The target is a KTSC domain-containing protein from a marine sediment metagenome.

Target sequence: MTIKEFEIQYALGSLSEYTKDQLAYDSDTSKGILIILSTDKNYSIRYRVAGNFNTPKEVLTKLSVDKDWYVKWRAIRHMSGDLNK

Starting minibinder sequence: LYEIIVSLLEEAKKTKDPKVRLSKFKILKKLGKKVKELSEEELREIKKLVVEVFKKVEEDEEEIGYSEEVFKIYTEGMRALSEFMSKVQEVLNQ

Backbone model:
Amino acid sequence: MTIKEFEIQYALGSLSEYTKDQLAYDSDTSKGILIILSTDKNYSIRYRVAGNFNTPKEVLTKLSVDKDWYVKWRAIRHMSGDLNK
Amino acid sequence: LYEIIVSLLEEAKKTKDPKVRLSKFKILKKLGKKVKELSEEELREIKKLVVEVFKKVEEDEEEIGYSEEVFKIYTEGMRALSEFMSKVQEVLNQ
Repeated sequence: MTIKEFEIQYALGSLSEYTKDQLAYDSDTSKGILIILSTDKNYSIRYRVAGNFNTPKEVLTKLSVDKDWYVKWRAIRHMSGDLNK
Repeated sequence: LYEIIVSLLEEAKKTKDPKVRLSKFKILKKLGKKVKELSEEELREIKKLVVEVFKKVEEDEEEIGYSEEVFKIYTEGMRALSEFMSKVQEVLNQ
């Protein structure tokens, strides 16, 4: 899925929670899509973005102060190199 | 109270069944309003155990596979446990 196609579908609200989860999980998902998904209202999507190795450092820093404890914890572990611990 | 919470967390850590875990996490979420009754030492031990449970859930999610139905159960369960952990953290942080 291209970033342009994603932006349109996301703005329309036509992406299911499951589809967003798979995009946030996939190691091939572009940085642009991950940046957008990092602000999703659903904590589980932000959690996936926090765990994706392609997520930009600046986005991880933002997620490390996320309102949801689980999202915050995953981002902190990722930046510390402890994600698999 | 403490013993009940520990028992629920240990049971959730032992099982790989996401439905069984979800039932335990829902009970924990309801008990979250009572955690202020626990000592700081007890709350810190509960926090450590919750972290272990989250790690086990992450490991098991990698193994169980990936369907929309399993995703929904996992997401609901993790939300319930995260809400419980948030209550524990609130009391610890005052």

All structures and binding changes here are predictions from a computational model, not measurements.

Problem: Is E58→K/T75→Y harmful or helpful to the starting binder?

Solution: Very harmful, by prediction. Binder E58 on helix 3 forms salt bridges with target R74 and R77 and hydrogen bonds with target Y47 and Y70, while binder T75 on helix 4 rests against target Y43. The variant cannot be placed reliably. Lysine probably repels the arginines, though the bulky tyrosine may also contribute. The starting design remains the running best.

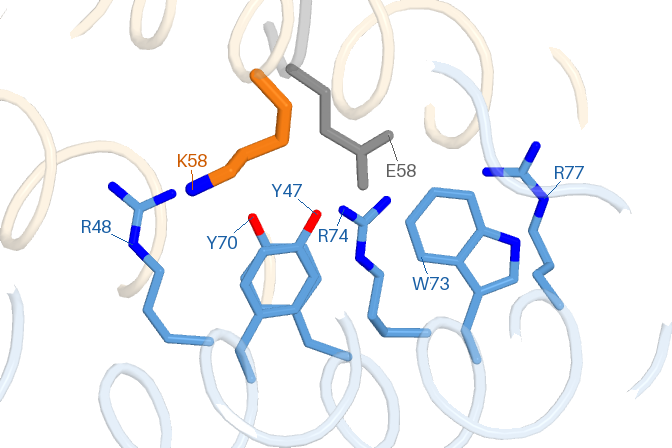
E58→K is shown near target Y47, R74 and R77, with the old side chain gray, the new one orange and target residues blue. Here and below, any dashes link polar atoms that lie close in one sampled model; the discussion ignores those that don't recur across predictions.

Problem: Could you assess whether F54→I/E61→R makes a better or a worse binder?

Solution: Neither; predicted binding stays comparable. On helix 3, isoleucine keeps phenylalanine's packing against target W69, Y70 and W73. Binder position 61 trades its salt bridge with target R48 for one with target D21 and a hydrogen bond to target Q22, but now puts a positive charge beside R48. Gains and losses may cancel, and neither substitution is kept.

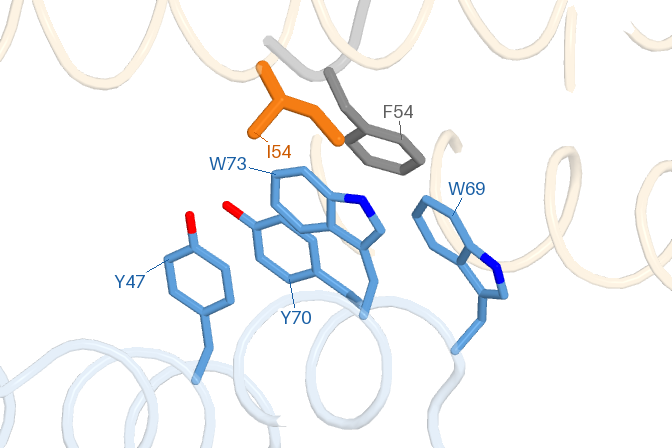
F54→I is shown with target W69, Y70 and W73.

Problem: Compare the R79→K variant with the running best: which is predicted to bind more tightly?

Solution: The R79→K variant. On helix 4, lysine preserves arginine's packing and backbone hydrogen bond with target Y43 and adds a salt bridge to target D68. Nearby, binder S82 gains a hydrogen bond to the backbone of target Y70. The shorter side chain seems to position its charge better for the aspartate. K79 is carried forward.

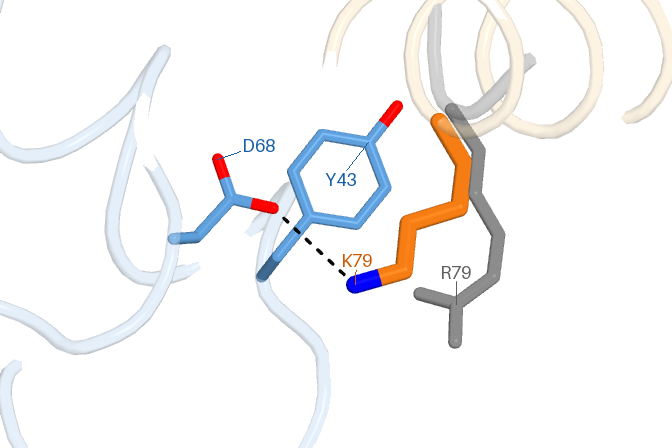
R79→K is shown with target Y43 and D68.

Problem: Is F54→L/E58→R/E68→H harmful or helpful?

Solution: Very harmful, the model suggests, so all three are dropped. No dependable bound arrangement emerges. In the running best, binder F54 meets the target's aromatic patch, E58 pairs with target R74 and R77, and binder E68 lies against target Y18. Placing an arginine between arginines is a plausible cause, but the substitutions cannot be separated here.

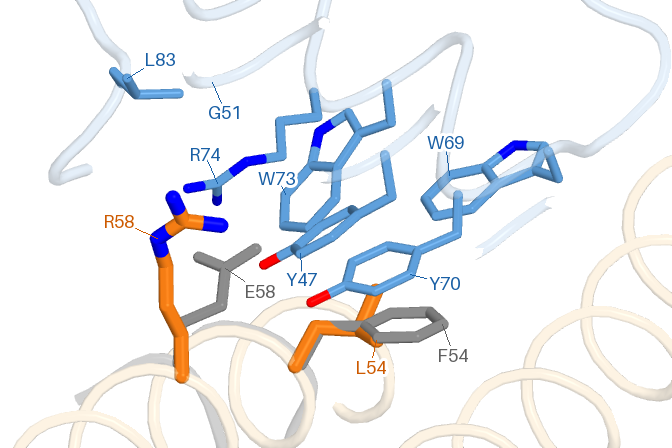
E58→R and F54→L are laid onto the earlier design's pose, near target W69, Y70, W73 and R74.

Problem: Does E58→L turn this into a better or a worse binder?

Solution: A far worse binder, as modelled, and it is discarded. This lone substitution leaves the binding position uncertain. Leucine is roughly glutamate's size, but its side chain can neither pair with target R74 and R77 nor accept hydrogen bonds from target Y47 and Y70. Losing those polar interactions appears to be enough, even without a charge reversal.

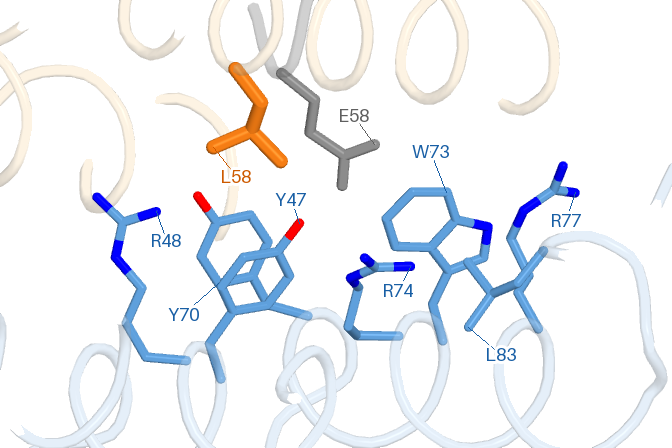
E58→L is shown among target Y47, Y70, R74 and R77.

Problem: Which is expected to bind more tightly, the E61→Q variant or the running best?

Solution: Neither; they look equivalent. Binder E61 on helix 3 forms a salt bridge with target R48, whereas neutral glutamine only grazes that arginine. This charge pair seems to contribute little, perhaps because water competes well for both partners. The running best keeps E61.

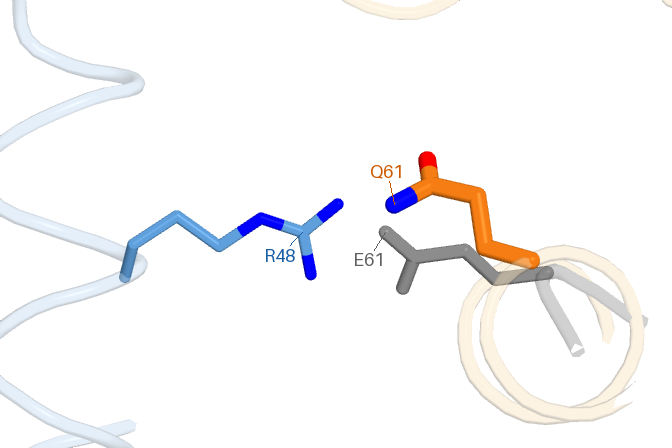
E61→Q is shown beside target R48.

Problem: Is E58→W harmful or helpful?

Solution: Severely harmful in the prediction, so E58 stays. The model finds no convincing way to seat the variant. Tryptophan might seem suited to the nearby target Y47, Y70 and W73, but it removes the charge that complements target R74 and R77, and its large ring may crowd the site.

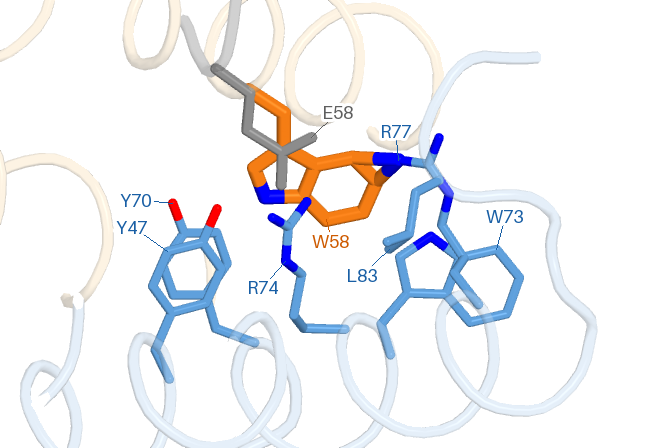
E58→W is shown with target Y47, Y70, W73, R74 and R77.

Problem: Would you judge K47→S/F54→W/K55→E to give a better or a worse binder?

Solution: A much worse binder, by computation, and the set is rejected. Beforehand, binder K47 has no stable target contact, F54 sits against target W69, Y70 and W73, and binder K55 touches target W73 and K85. The variant has no trustworthy placement, and the old contacts do not reveal which helix 3 substitution is responsible.

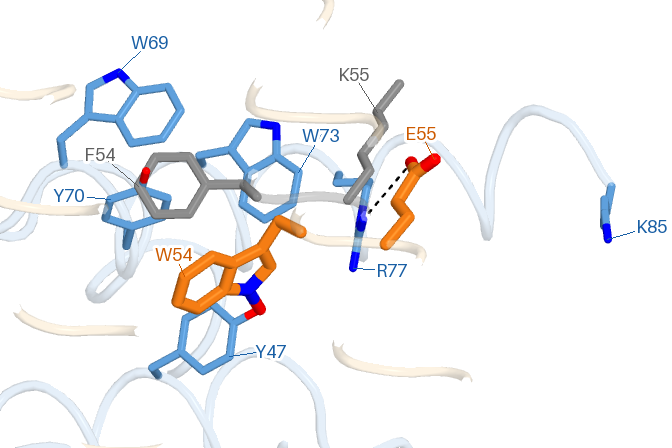
F54→W and K55→E are shown near target W69, Y70, W73 and K85.

Problem: Compare the S86→G variant with the running best: which has the tighter modelled binding?

Solution: Neither; they come out about level. Binder position 86, on helix 4, only brushes target W69 as either serine or glycine, so the hydroxyl apparently does little at the interface. The running best is unchanged this round.

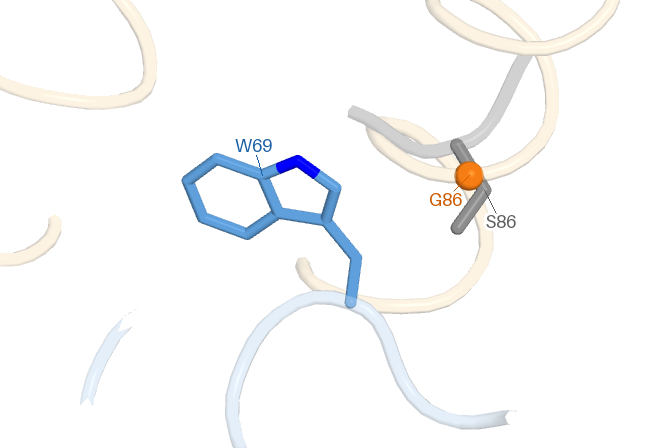
S86→G is shown beside target W69.

Problem: Is K55→E/S86→G harmful or helpful?

Solution: Helpful, according to the model, and both are carried forward. Binder E55 still lies against target W73 but drops lysine's contact with target K85, while G86 remains peripheral. Binder E58 shifts from target Y70 toward W73. Because S86→G alone is neutral, K55→E probably drives the gain, perhaps because a negative charge better suits the neighborhood of target R77 and K85.

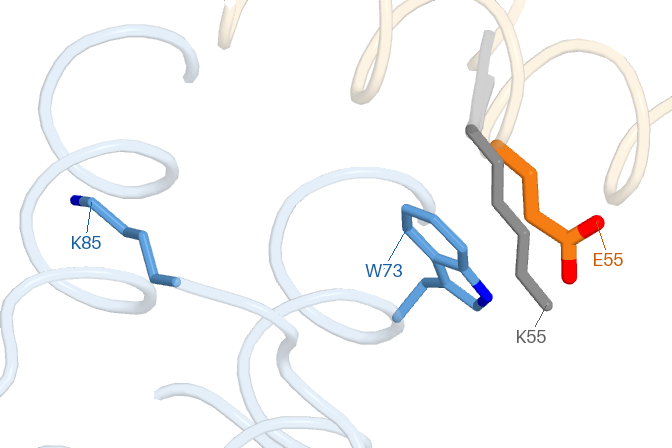
K55→E is shown with target W73 and K85.

Problem: Could you assess whether E55→R/Y74→F makes a better or a worse binder?

Solution: A worse binder, in the prediction, so neither is kept. Binder R55 maintains packing with target W73 but brings a positive charge close to target R77. Binder position 74 hardly reaches target Y43 with either ring. Repulsion fits the previous round, although an effect of the lost tyrosine hydroxyl cannot be excluded.

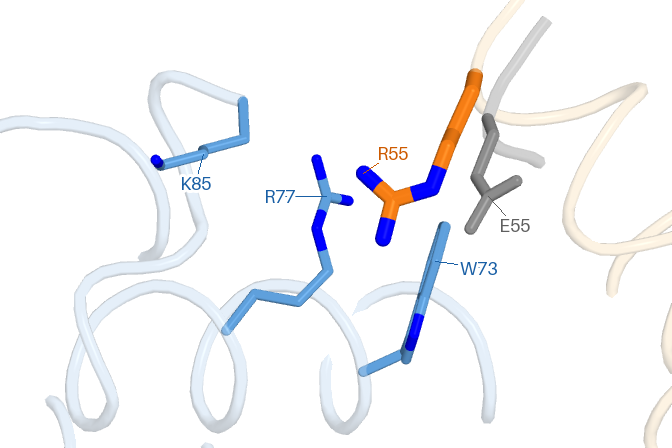
E55→R is shown with target W73, R77 and K85.

Problem: Set the F54→W/S67→T variant beside the running best: which is predicted to hold the target more tightly?

Solution: The variant, which becomes the running best. Binder F54 at this stage contacts target Y70 and W73, and the larger tryptophan also reaches W69. Binder loop position 67 skims target Y18 before and after, and binder K79 regains its salt bridge with target D68. Broader aromatic packing is a plausible explanation, though neither substitution is isolated. W54 and E55 now coexist, which suggests that the loss in round 8 involves K47→S or the different surrounding sequence.

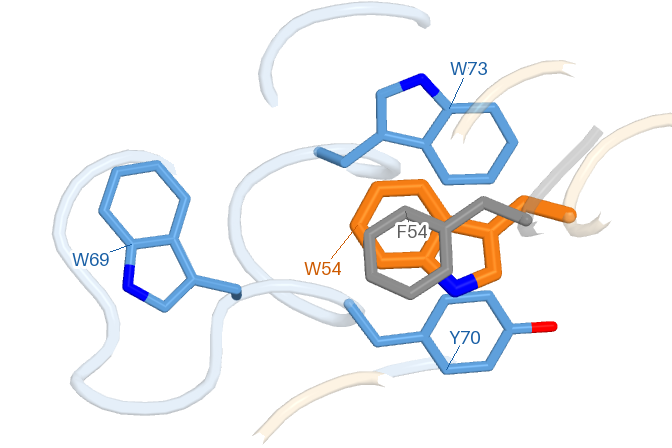
F54→W is shown against target W69, Y70 and W73.

Problem: Is K14→E/Y74→Q/A80→I harmful or helpful?

Solution: Helpful, as computed, and all three are kept. Binder positions 14 (helix 1) and 80 (helix 4) make no lasting target contact before or after. Binder Q74 gives up a backbone hydrogen bond with target Y43, while its neighbor T75 gains packing on Y43 and a hydrogen bond to target S44. Helix 4 may settle differently, but the contacts do not single out a cause.

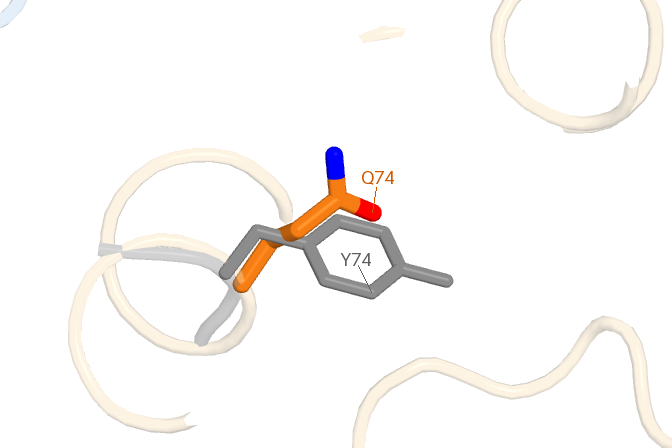
Y74→Q is shown with no target residue close enough to be drawn.

Problem: Does F71→R/S82→Y give a better or a worse binder?

Solution: A far worse binder, the model predicts, and the pair is dropped. No reliable complex is found. On helix 4, binder F71 lies across target E17, Y18 and D21, while binder S82 hydrogen-bonds to target D68 and the backbone of W69 and Y70. Arginine may lose the ring's fit despite the nearby acids, and tyrosine may be too large for serine's niche. Either could be responsible.

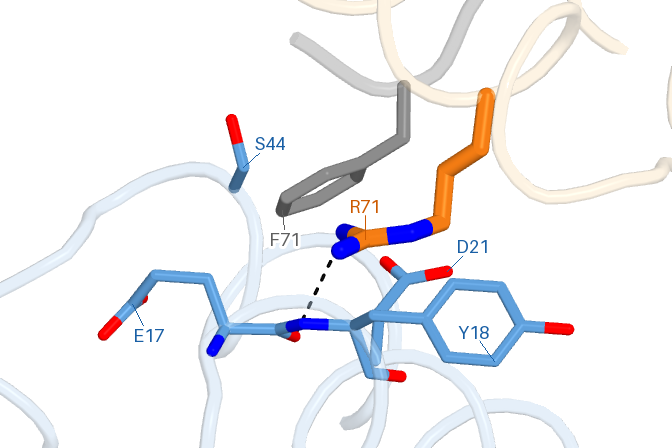
F71→R is shown with target E17, Y18 and D21.

Problem: Compare the W54→L/E55→D/K79→Q variant with the running best: which is expected to bind more tightly?

Solution: The running best, by a wide margin, and it stands. Binder L54 touches the same target aromatics as tryptophan, but with a smaller side chain. Binder D55 leaves target W73 to pair with target R77, while binder E58 loses that salt bridge and its packing on target Y47 and W73. Binder Q79 keeps target Y43 but forfeits the salt bridge to D68. Several losses probably add up.

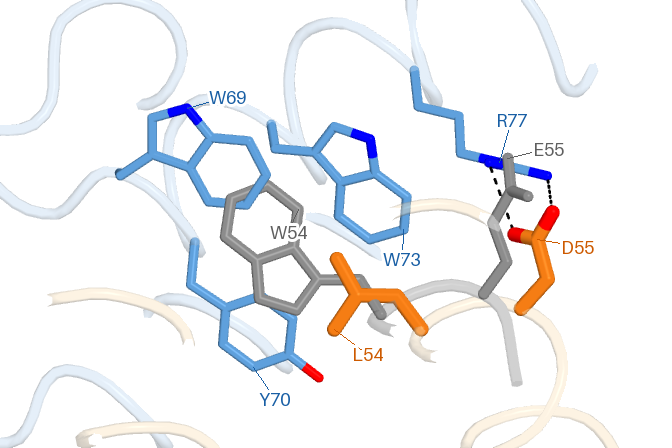
W54→L and E55→D are shown with target W69, Y70, W73 and R77.

Problem: Is W54→L/E58→K/E68→Y harmful or helpful?

Solution: Very harmful, by prediction, and none is adopted. The variant's position on the target is unresolved. It shrinks the binder side chain covering target W69, Y70 and W73, reverses the charge facing target R74 and R77, and adds a ring beside target Y18. The single substitutions at binder position 58 suggest that losing glutamate could suffice.

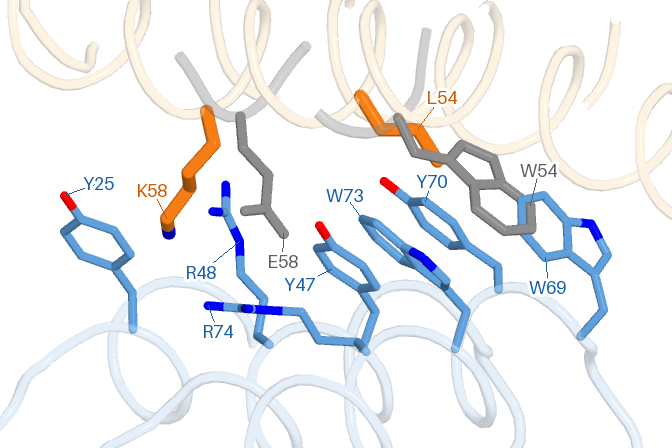
E58→K and W54→L are shown near target Y47, W69, Y70, W73 and R74.

The overall best is the design from round 13, carrying K14→E/F54→W/K55→E/S67→T/Y74→Q/R79→K/A80→I/S86→G. It is predicted to bind far better than the start, with a confidently modelled interface.

Final sequence: LYEIIVSLLEEAKETKDPKVRLSKFKILKKLGKKVKELSEEELREIKKLVVEVWEKVEEDEEEIGYTEEVFKIQTEGMKILSEFMGKVQEVLNQ

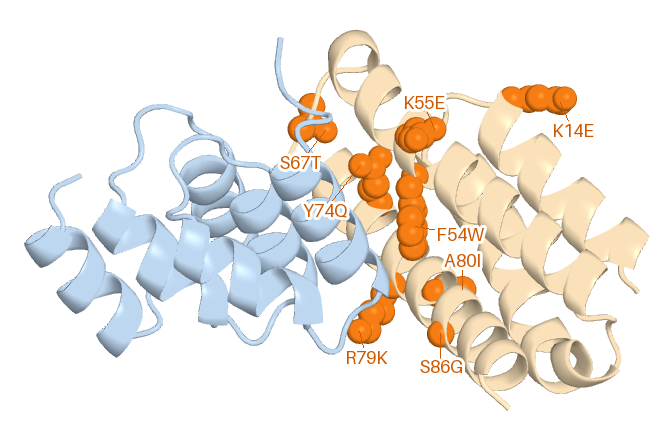
The whole final complex is shown with the target pale blue, the binder pale orange and the side chains that differ from the start as orange spheres.

Against this target, the predictions most clearly favor glutamate at binder position 58, where it pairs with target R74 and R77 and hydrogen-bonds to target Y47. Every variant that replaces it fares far worse. Beside it on helix 3, they favor tryptophan at 54 to span target W69, Y70 and W73, and glutamate at 55 to lie on W73 near the target's positive charges. Both preferences are inferred from combined substitutions.

On helix 4, the predictions favor lysine at binder position 79, reaching target Y43 and D68. The best design also retains an aromatic F71 against target E17, Y18 and D21, a small polar T75 at target Y43 and S44, and a small polar S82 at target D68. Binder M78 and M85 add hydrophobic packing but are untested. Binder positions 61 and 86 look more forgiving.

The predictions argue against positive or hydrophobic side chains at binder position 58 and, less firmly, positive charge at 55. Leucine at 54, serine at 47, aspartate at 55, arginine at 71, glutamine at 79 and tyrosine at 82 also call for caution in the binder, although each appears only in losing combinations and its individual cost is unknown.